Engineer: The target is toxin RelE: MDYKIKFLKNVTEKDLPSLPIKIESRVNKAIQERLTVDPVNLGEPLYHSFKGFRRLRVGDYRIMYCADTTKHEVTIVTIGHRDTIYEKALKVLKNHVFQ

The starting nanobody is: QVQLQESGGGLVQPGGSLRLSCAASGFNLGSSAMYWVRQAPEKGLEWVSTIFNRGGSTYYKDSVKGRFTVSRDNAKNTLYLQMNSLKPEDAAQYYCAKDSGDIVTINSIDEDKDYRGQGTQVTVSS

Analyst: All structures and binding outcomes here are computational predictions, and none has been measured.

Engineer: Numbering sequentially along each chain, the first candidate gives the binder's CDR2 tyrosine in place of Phe52, alanine in place of Asn53 and serine in place of Tyr59. What happens?

Analyst: Phe52 rests against target Phe7, Thr12 and Leu16, and Asn53 grazes target Glu13. Tyr59 lies against target Phe7, Asn28 and Gln32, hydrogen bonding to Asn28. With these edits, predicted affinity falls sharply, so the start remains the incumbent. No reliable binding pose emerges. Losing the Tyr59 ring may matter, but its effect is not isolated.

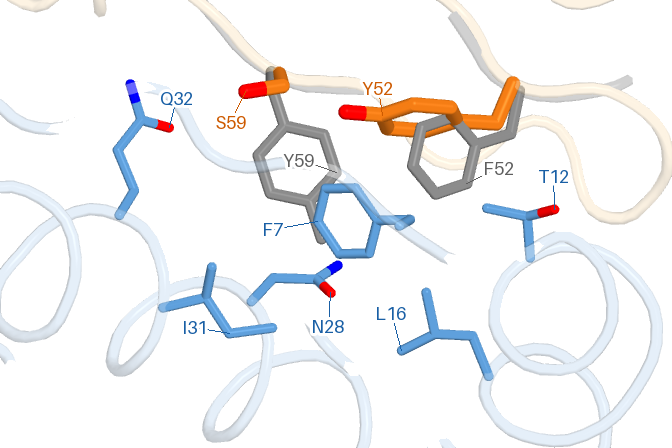
Tyrosine in place of Phe52 and serine in place of Tyr59, overlaid on the earlier pose, with old side chains gray, new ones orange, and target Phe7, Thr12, Leu16, Asn28 and Gln32 blue. Here and below, any dashes link polar atoms that lie close in one sampled model; a bond that most other predictions lack is treated as absent in the text.

Engineer: What about glutamine in place of Val104 and tryptophan in place of Ile106, in CDR3?

Analyst: Val104 pairs its backbone with target Phe7 and touches Thr12, while Ile106 pairs with target Ile5 and nestles against Ile5 and Phe7. The modelled interface deteriorates. The candidate cannot be placed with confidence, so I can only infer that added polarity or bulk disturbs the pairing with this target strand.

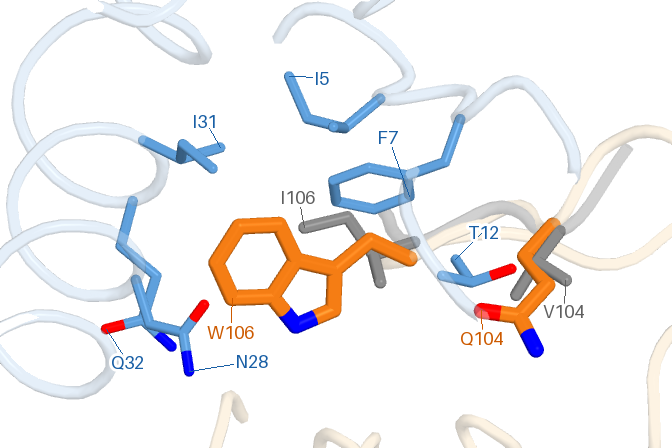
Glutamine in place of Val104 and tryptophan in place of Ile106, with target Ile5, Phe7 and Thr12.

Engineer: And glutamine in place of Thr105, between those positions?

Analyst: Thr105 leans on target Lys6. The edit is predicted to be tolerated, with no real change, and the incumbent stays. Glutamine touches the same lysine, so one neutral polar side chain seems able to stand in for the other.

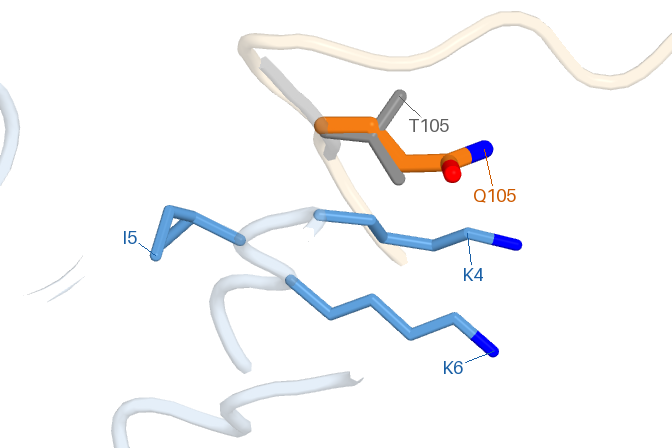
Glutamine in place of Thr105, beside target Lys4, Ile5 and Lys6.

Engineer: How does leucine in place of Phe52 fare?

Analyst: The original ring contacts target Phe7, Thr12 and Leu16. Predicted affinity rises greatly, and this candidate becomes the incumbent. Leucine keeps Phe7 and Thr12 but gives up Leu16. Meanwhile, binder Asn107 gains contact with target Lys4 and a hydrogen bond to the Ile5 backbone. In this setting, the smaller hydrophobic side chain may let CDR3 settle better against the strand.

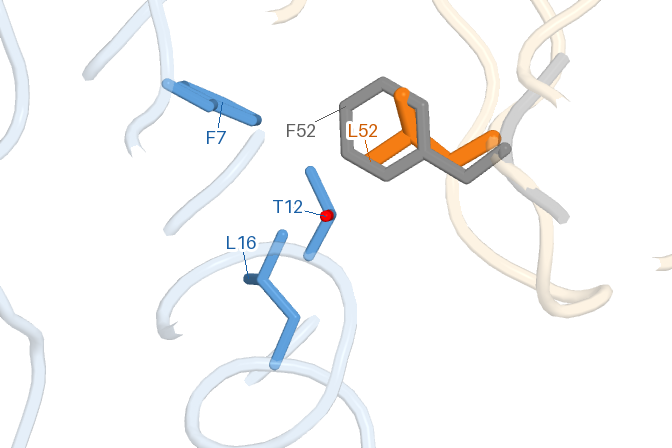
Leucine in place of Phe52, facing target Phe7, Thr12 and Leu16.

Engineer: With Leu52 carried forward, what does glutamate in place of Thr105 do?

Analyst: Thr105 now only brushes target Lys4, Ile5 and Lys6. The edit is predicted to destabilize the complex. Glutamate lies against Lys6 but forms no salt bridge, so it may pay for shedding water without much electrostatic return.

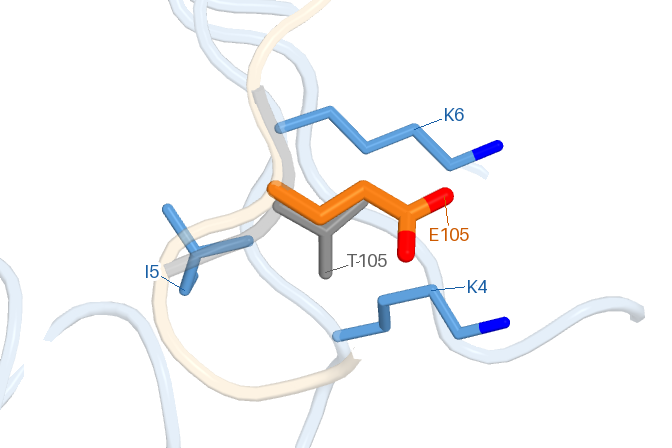
Glutamate in place of Thr105, near target Lys4, Ile5 and Lys6.

Engineer: Suppose CDR3 has arginine in place of Thr105 and lysine in place of Ser108?

Analyst: Thr105 has those same light contacts, and Ser108 sits against target Lys4. Predicted affinity is much lower. Arg105 skims target Ile5 and Lys6, while Lys108 still contacts Lys4. Repulsion from the target's lysines is plausible, though neither edit can be blamed alone.

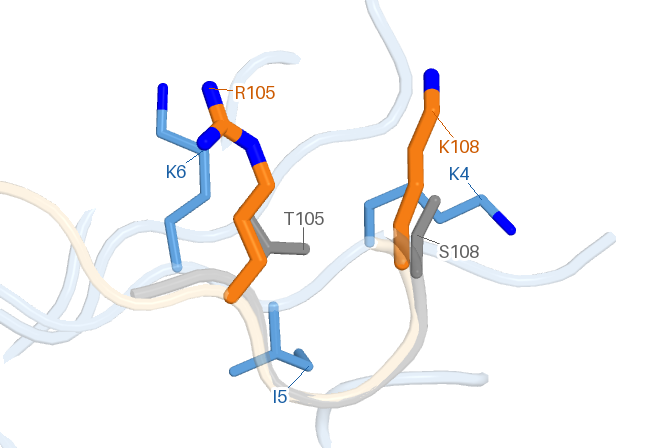
Arginine in place of Thr105 and lysine in place of Ser108, along target Lys4, Ile5 and Lys6.

Engineer: What comes of tryptophan in place of Val104?

Analyst: Valine supplies a backbone hydrogen bond with target Phe7 and contact with Thr12. The modelled interface deteriorates severely. Tryptophan keeps both, and binder Thr105 even gains contact with target Lys4, so the contacts do not explain the result. A compact, beta-branched residue may simply suit strand pairing better.

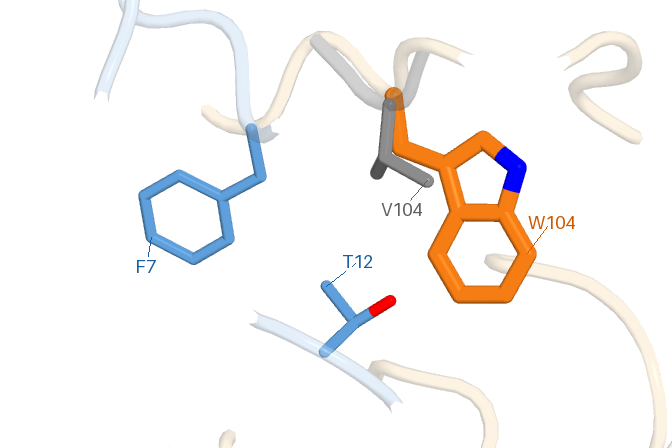
Tryptophan in place of Val104, next to target Phe7 and Thr12.

Engineer: Take tryptophan in place of Asp102, tyrosine in place of Ile103 and leucine in place of Val104. How do they compare?

Analyst: Asp102 grazes target Lys9, Ile103 lies on target Lys6 and Leu8, and Val104 meets target Phe7 and Thr12. The combination is predicted to be very damaging. Trp102 only just reaches target Leu8, Lys9 and His96. Tyr103 and Leu104 retain the old contacts, with leucine adding packing against Phe7. Losing beta branching could again matter, but the edits are not separated.

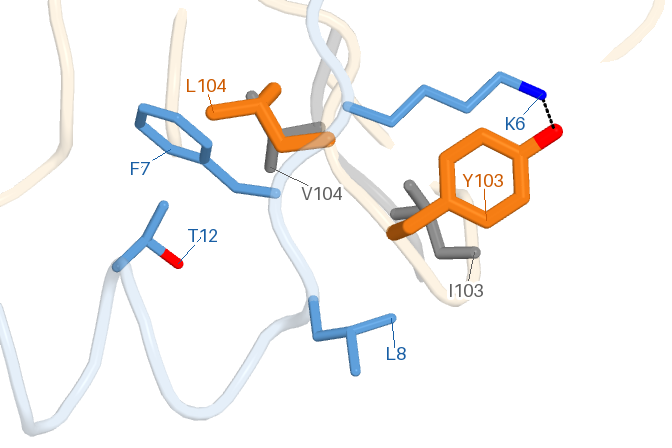
Tyrosine in place of Ile103 and leucine in place of Val104, with target Lys6, Phe7, Leu8 and Thr12.

Engineer: Back in CDR2, what about isoleucine in place of Gly56?

Analyst: Gly56 makes only faint contact with target Glu24. Predicted affinity rises, and Ile56 joins Leu52 in the incumbent. The new side chain covers target Ile21, Glu24 and Ser25, probably burying helix surface that glycine leaves open. Binder Asn53 gains a hydrogen bond to the backbone of target Thr12, and binder Arg54 to those of Leu16 and Pro17. In exchange, binder Ser57 loses a hydrogen bond to target Asn28, and binder Tyr59 leaves target Phe7.

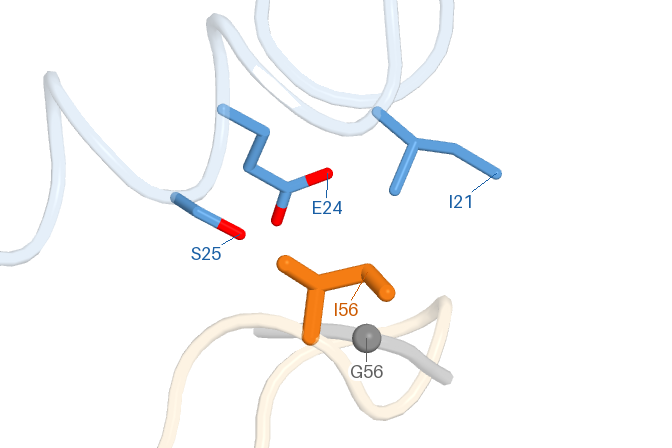
Isoleucine in place of Gly56, beside target Ile21, Glu24 and Ser25.

Engineer: What follows from phenylalanine in place of Leu52, proline in place of Asn53 and isoleucine in place of Asp114?

Analyst: Leu52 now rests only on target Phe7, Asn53 bonds to the target's Thr12 backbone, and Asp114 in CDR3 has no lasting target contact. The modelled interface improves, and all three edits are carried forward. Phe52 reaches target Phe7, Thr12 and Leu16, Pro53 sits against Thr12, and Ile114 remains without a steady partner.

Elsewhere, binder Ile56, Thr58 and Thr105 lose their contacts with target Ser25, Gln32 and Lys6 respectively, and binder Lys98 nears the like-charged target Lys9. Since leucine is favored earlier, the preference at 52 may depend on its neighbors, or the other edits may outweigh a cost of phenylalanine.

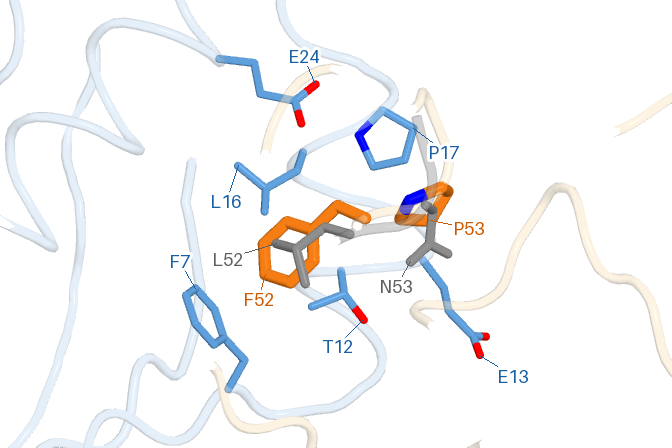
Phenylalanine in place of Leu52 and proline in place of Asn53, with target Phe7, Thr12, Glu13 and Leu16.

Engineer: And threonine in place of Arg54?

Analyst: This CDR2 arginine hydrogen bonds to the target backbone at Leu16, Pro17 and Leu19, lies against Pro17 and forms a salt bridge with Glu24. With threonine, predicted affinity is lower. It still touches Pro17 and hydrogen bonds to Glu24, but the salt bridge and backbone bonds are gone, apparently without enough compensation.

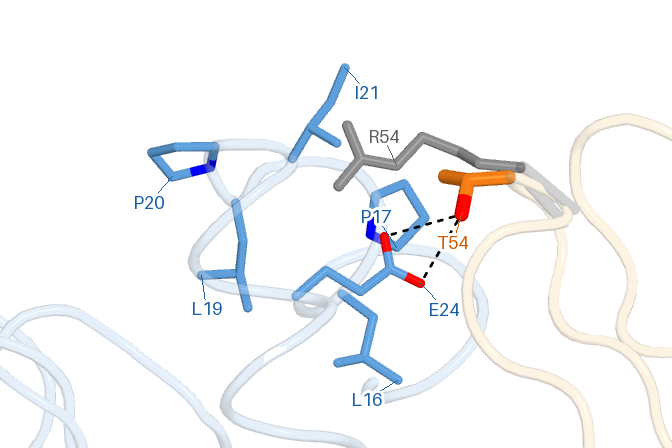
Threonine in place of Arg54, among target Leu16, Pro17, Leu19 and Glu24.

Engineer: How about glycine in place of Pro53 together with serine in place of Arg54?

Analyst: Pro53 contacts target Thr12, and Arg54 holds the network just described. The pair is predicted to destabilize the complex. Gly53 has no persistent contact, Ser54 hardly reaches target Glu24, and binder Ser57 stops packing against target Asn28. Lost contacts and a looser loop could both contribute.

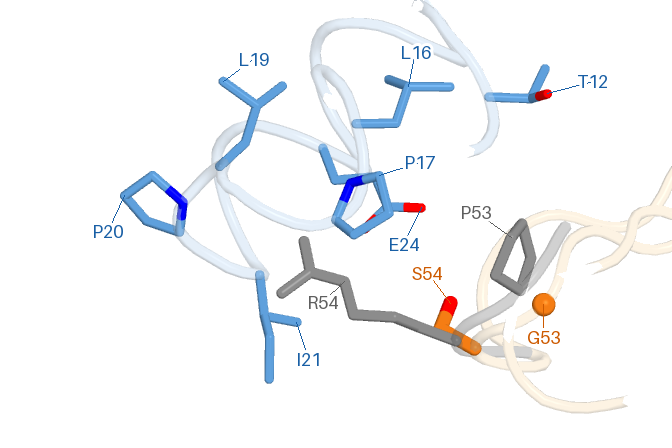
Glycine in place of Pro53 and serine in place of Arg54, near target Thr12, Leu16, Pro17 and Glu24.

Engineer: What does arginine in place of Ser57 do?

Analyst: Ser57, also in CDR2, hydrogen bonds to target Glu24 and touches Asn28. Predicted affinity falls. Arg57 keeps the Asn28 contact and forms a salt bridge with Glu24, and binder Asp102 gains a hydrogen bond to target His96. However, binder Arg54 loses its bonds to the target backbone, suggesting that the arginines compete around Glu24.

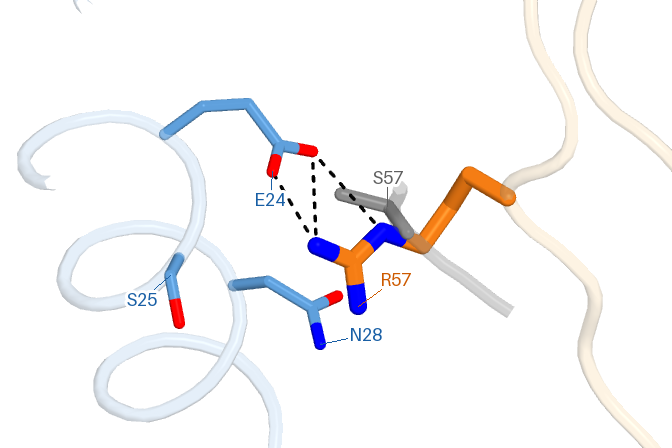
Arginine in place of Ser57, facing target Glu24, Ser25 and Asn28.

Engineer: In CDR3, what happens with proline in place of Asp99 and glycine in place of Ser108?

Analyst: Asp99 forms a salt bridge with target Lys9, and Ser108 rests on target Lys4. The combination is predicted to be advantageous and becomes the incumbent. Both new residues only brush those lysines. Binder Ile56 regains target Ser25, and the backbone of binder Thr58 bonds to target Gln32 again. Against that, binder Asn107 loses its bond to target Ile5, and binder Asp62 approaches the like-charged target Asp2. A reshaped CDR3 may seat CDR2 better, though neither edit can take sole credit.

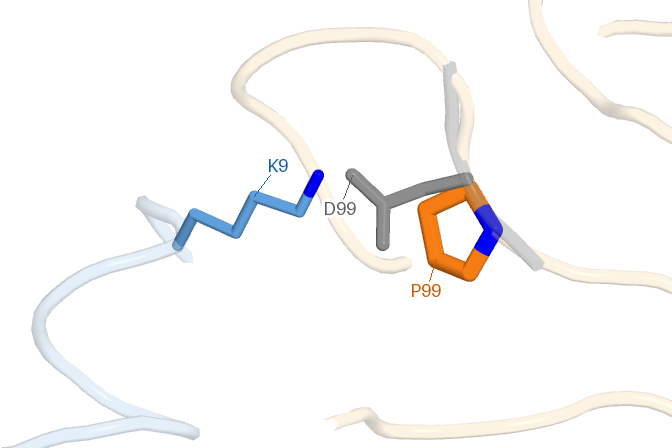
Proline in place of Asp99, beside target Lys9.

Engineer: And glutamine in place of Asp110?

Analyst: This CDR3 aspartate makes a salt bridge with target Lys4. Predicted affinity is essentially unchanged, so the incumbent keeps Asp110. Glutamine scarcely contacts the lysine, which suggests the salt bridge contributes little overall.

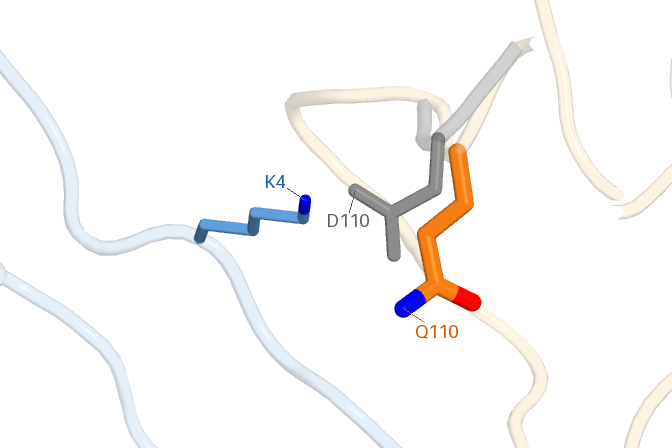
Glutamine in place of Asp110, beside target Lys4.

Engineer: What about glycine in place of Arg54 and serine in place of Gly101?

Analyst: Arg54 engages target Leu16, Pro17, Leu19 and Glu24, while the backbone of Gly101 in CDR3 bonds to target Lys9. The modelled interface holds about level, and the incumbent stays. Gly54 merely grazes target Pro17, and Ser101 has no steady contact. Binder Ser57 trades packing for a hydrogen bond with target Asn28, and binder Tyr60 takes over from Thr58 in bonding to target Gln32. Binder Asp102 gains packing against target Lys9, while binder Ile56 leaves target Ile21. These shifts may offset the missing arginine, which appears replaceable in this combination.

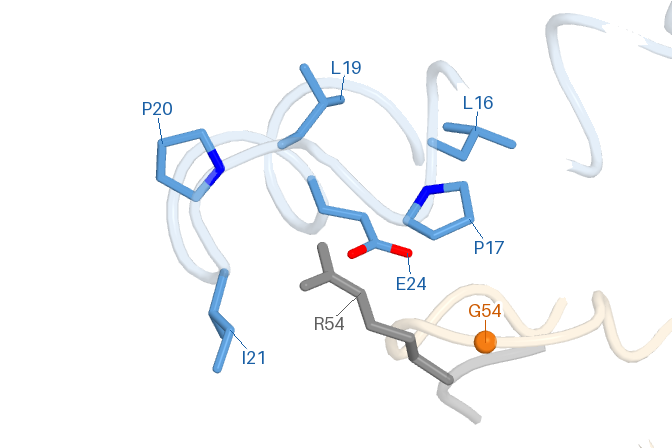
Glycine in place of Arg54, with target Leu16, Pro17, Leu19 and Glu24.

Engineer: Which candidate is best overall?

Analyst: It is the incumbent, which differs from the start by Pro53, Ile56, Pro99, Gly108 and Ile114: QVQLQESGGGLVQPGGSLRLSCAASGFNLGSSAMYWVRQAPEKGLEWVSTIFPRGISTYYKDSVKGRFTVSRDNAKNTLYLQMNSLKPEDAAQYYCAKPSGDIVTINGIDEDKIYRGQGTQVTVSS

Its predicted affinity is far higher than the start's, and its interface is modelled with confidence.

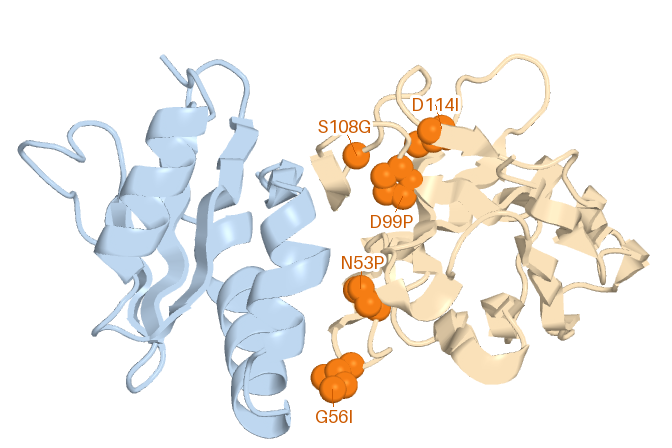
The whole final complex, with the target pale blue, the binder pale orange and side chains that differ from the start as orange spheres.

Engineer: So what does RelE want from a binder?

Analyst: The predictions favor a CDR3 that pairs backbone to backbone with target Ile5, Phe7 and Lys9, carrying the beta-branched hydrophobic residues Ile103, Val104 and Ile106. Every candidate replacing these fares worse, though only position 104 is changed alone. Binder position 105 suits a neutral polar residue such as threonine or glutamine. Salt bridges to target Lys4 and Lys9 look dispensable, and binder Pro99 with Gly108 is favored as a pair.

In CDR2, the predictions favor leucine or phenylalanine at 52, depending on context, against target Phe7 and Thr12, and a hydrophobic isoleucine at 56 against the helix bearing target Ile21. A small polar Ser57 and an aromatic Tyr59 cover target Glu24, Asn28 and Gln32. At binder position 54, arginine is preferred to threonine, though glycine is tolerated alongside Ser101. The binder edits to avoid, by these predictions, are bulk at 104, glutamate at 105, paired positive charges at 105 and 108, and arginine at 57 alongside Arg54.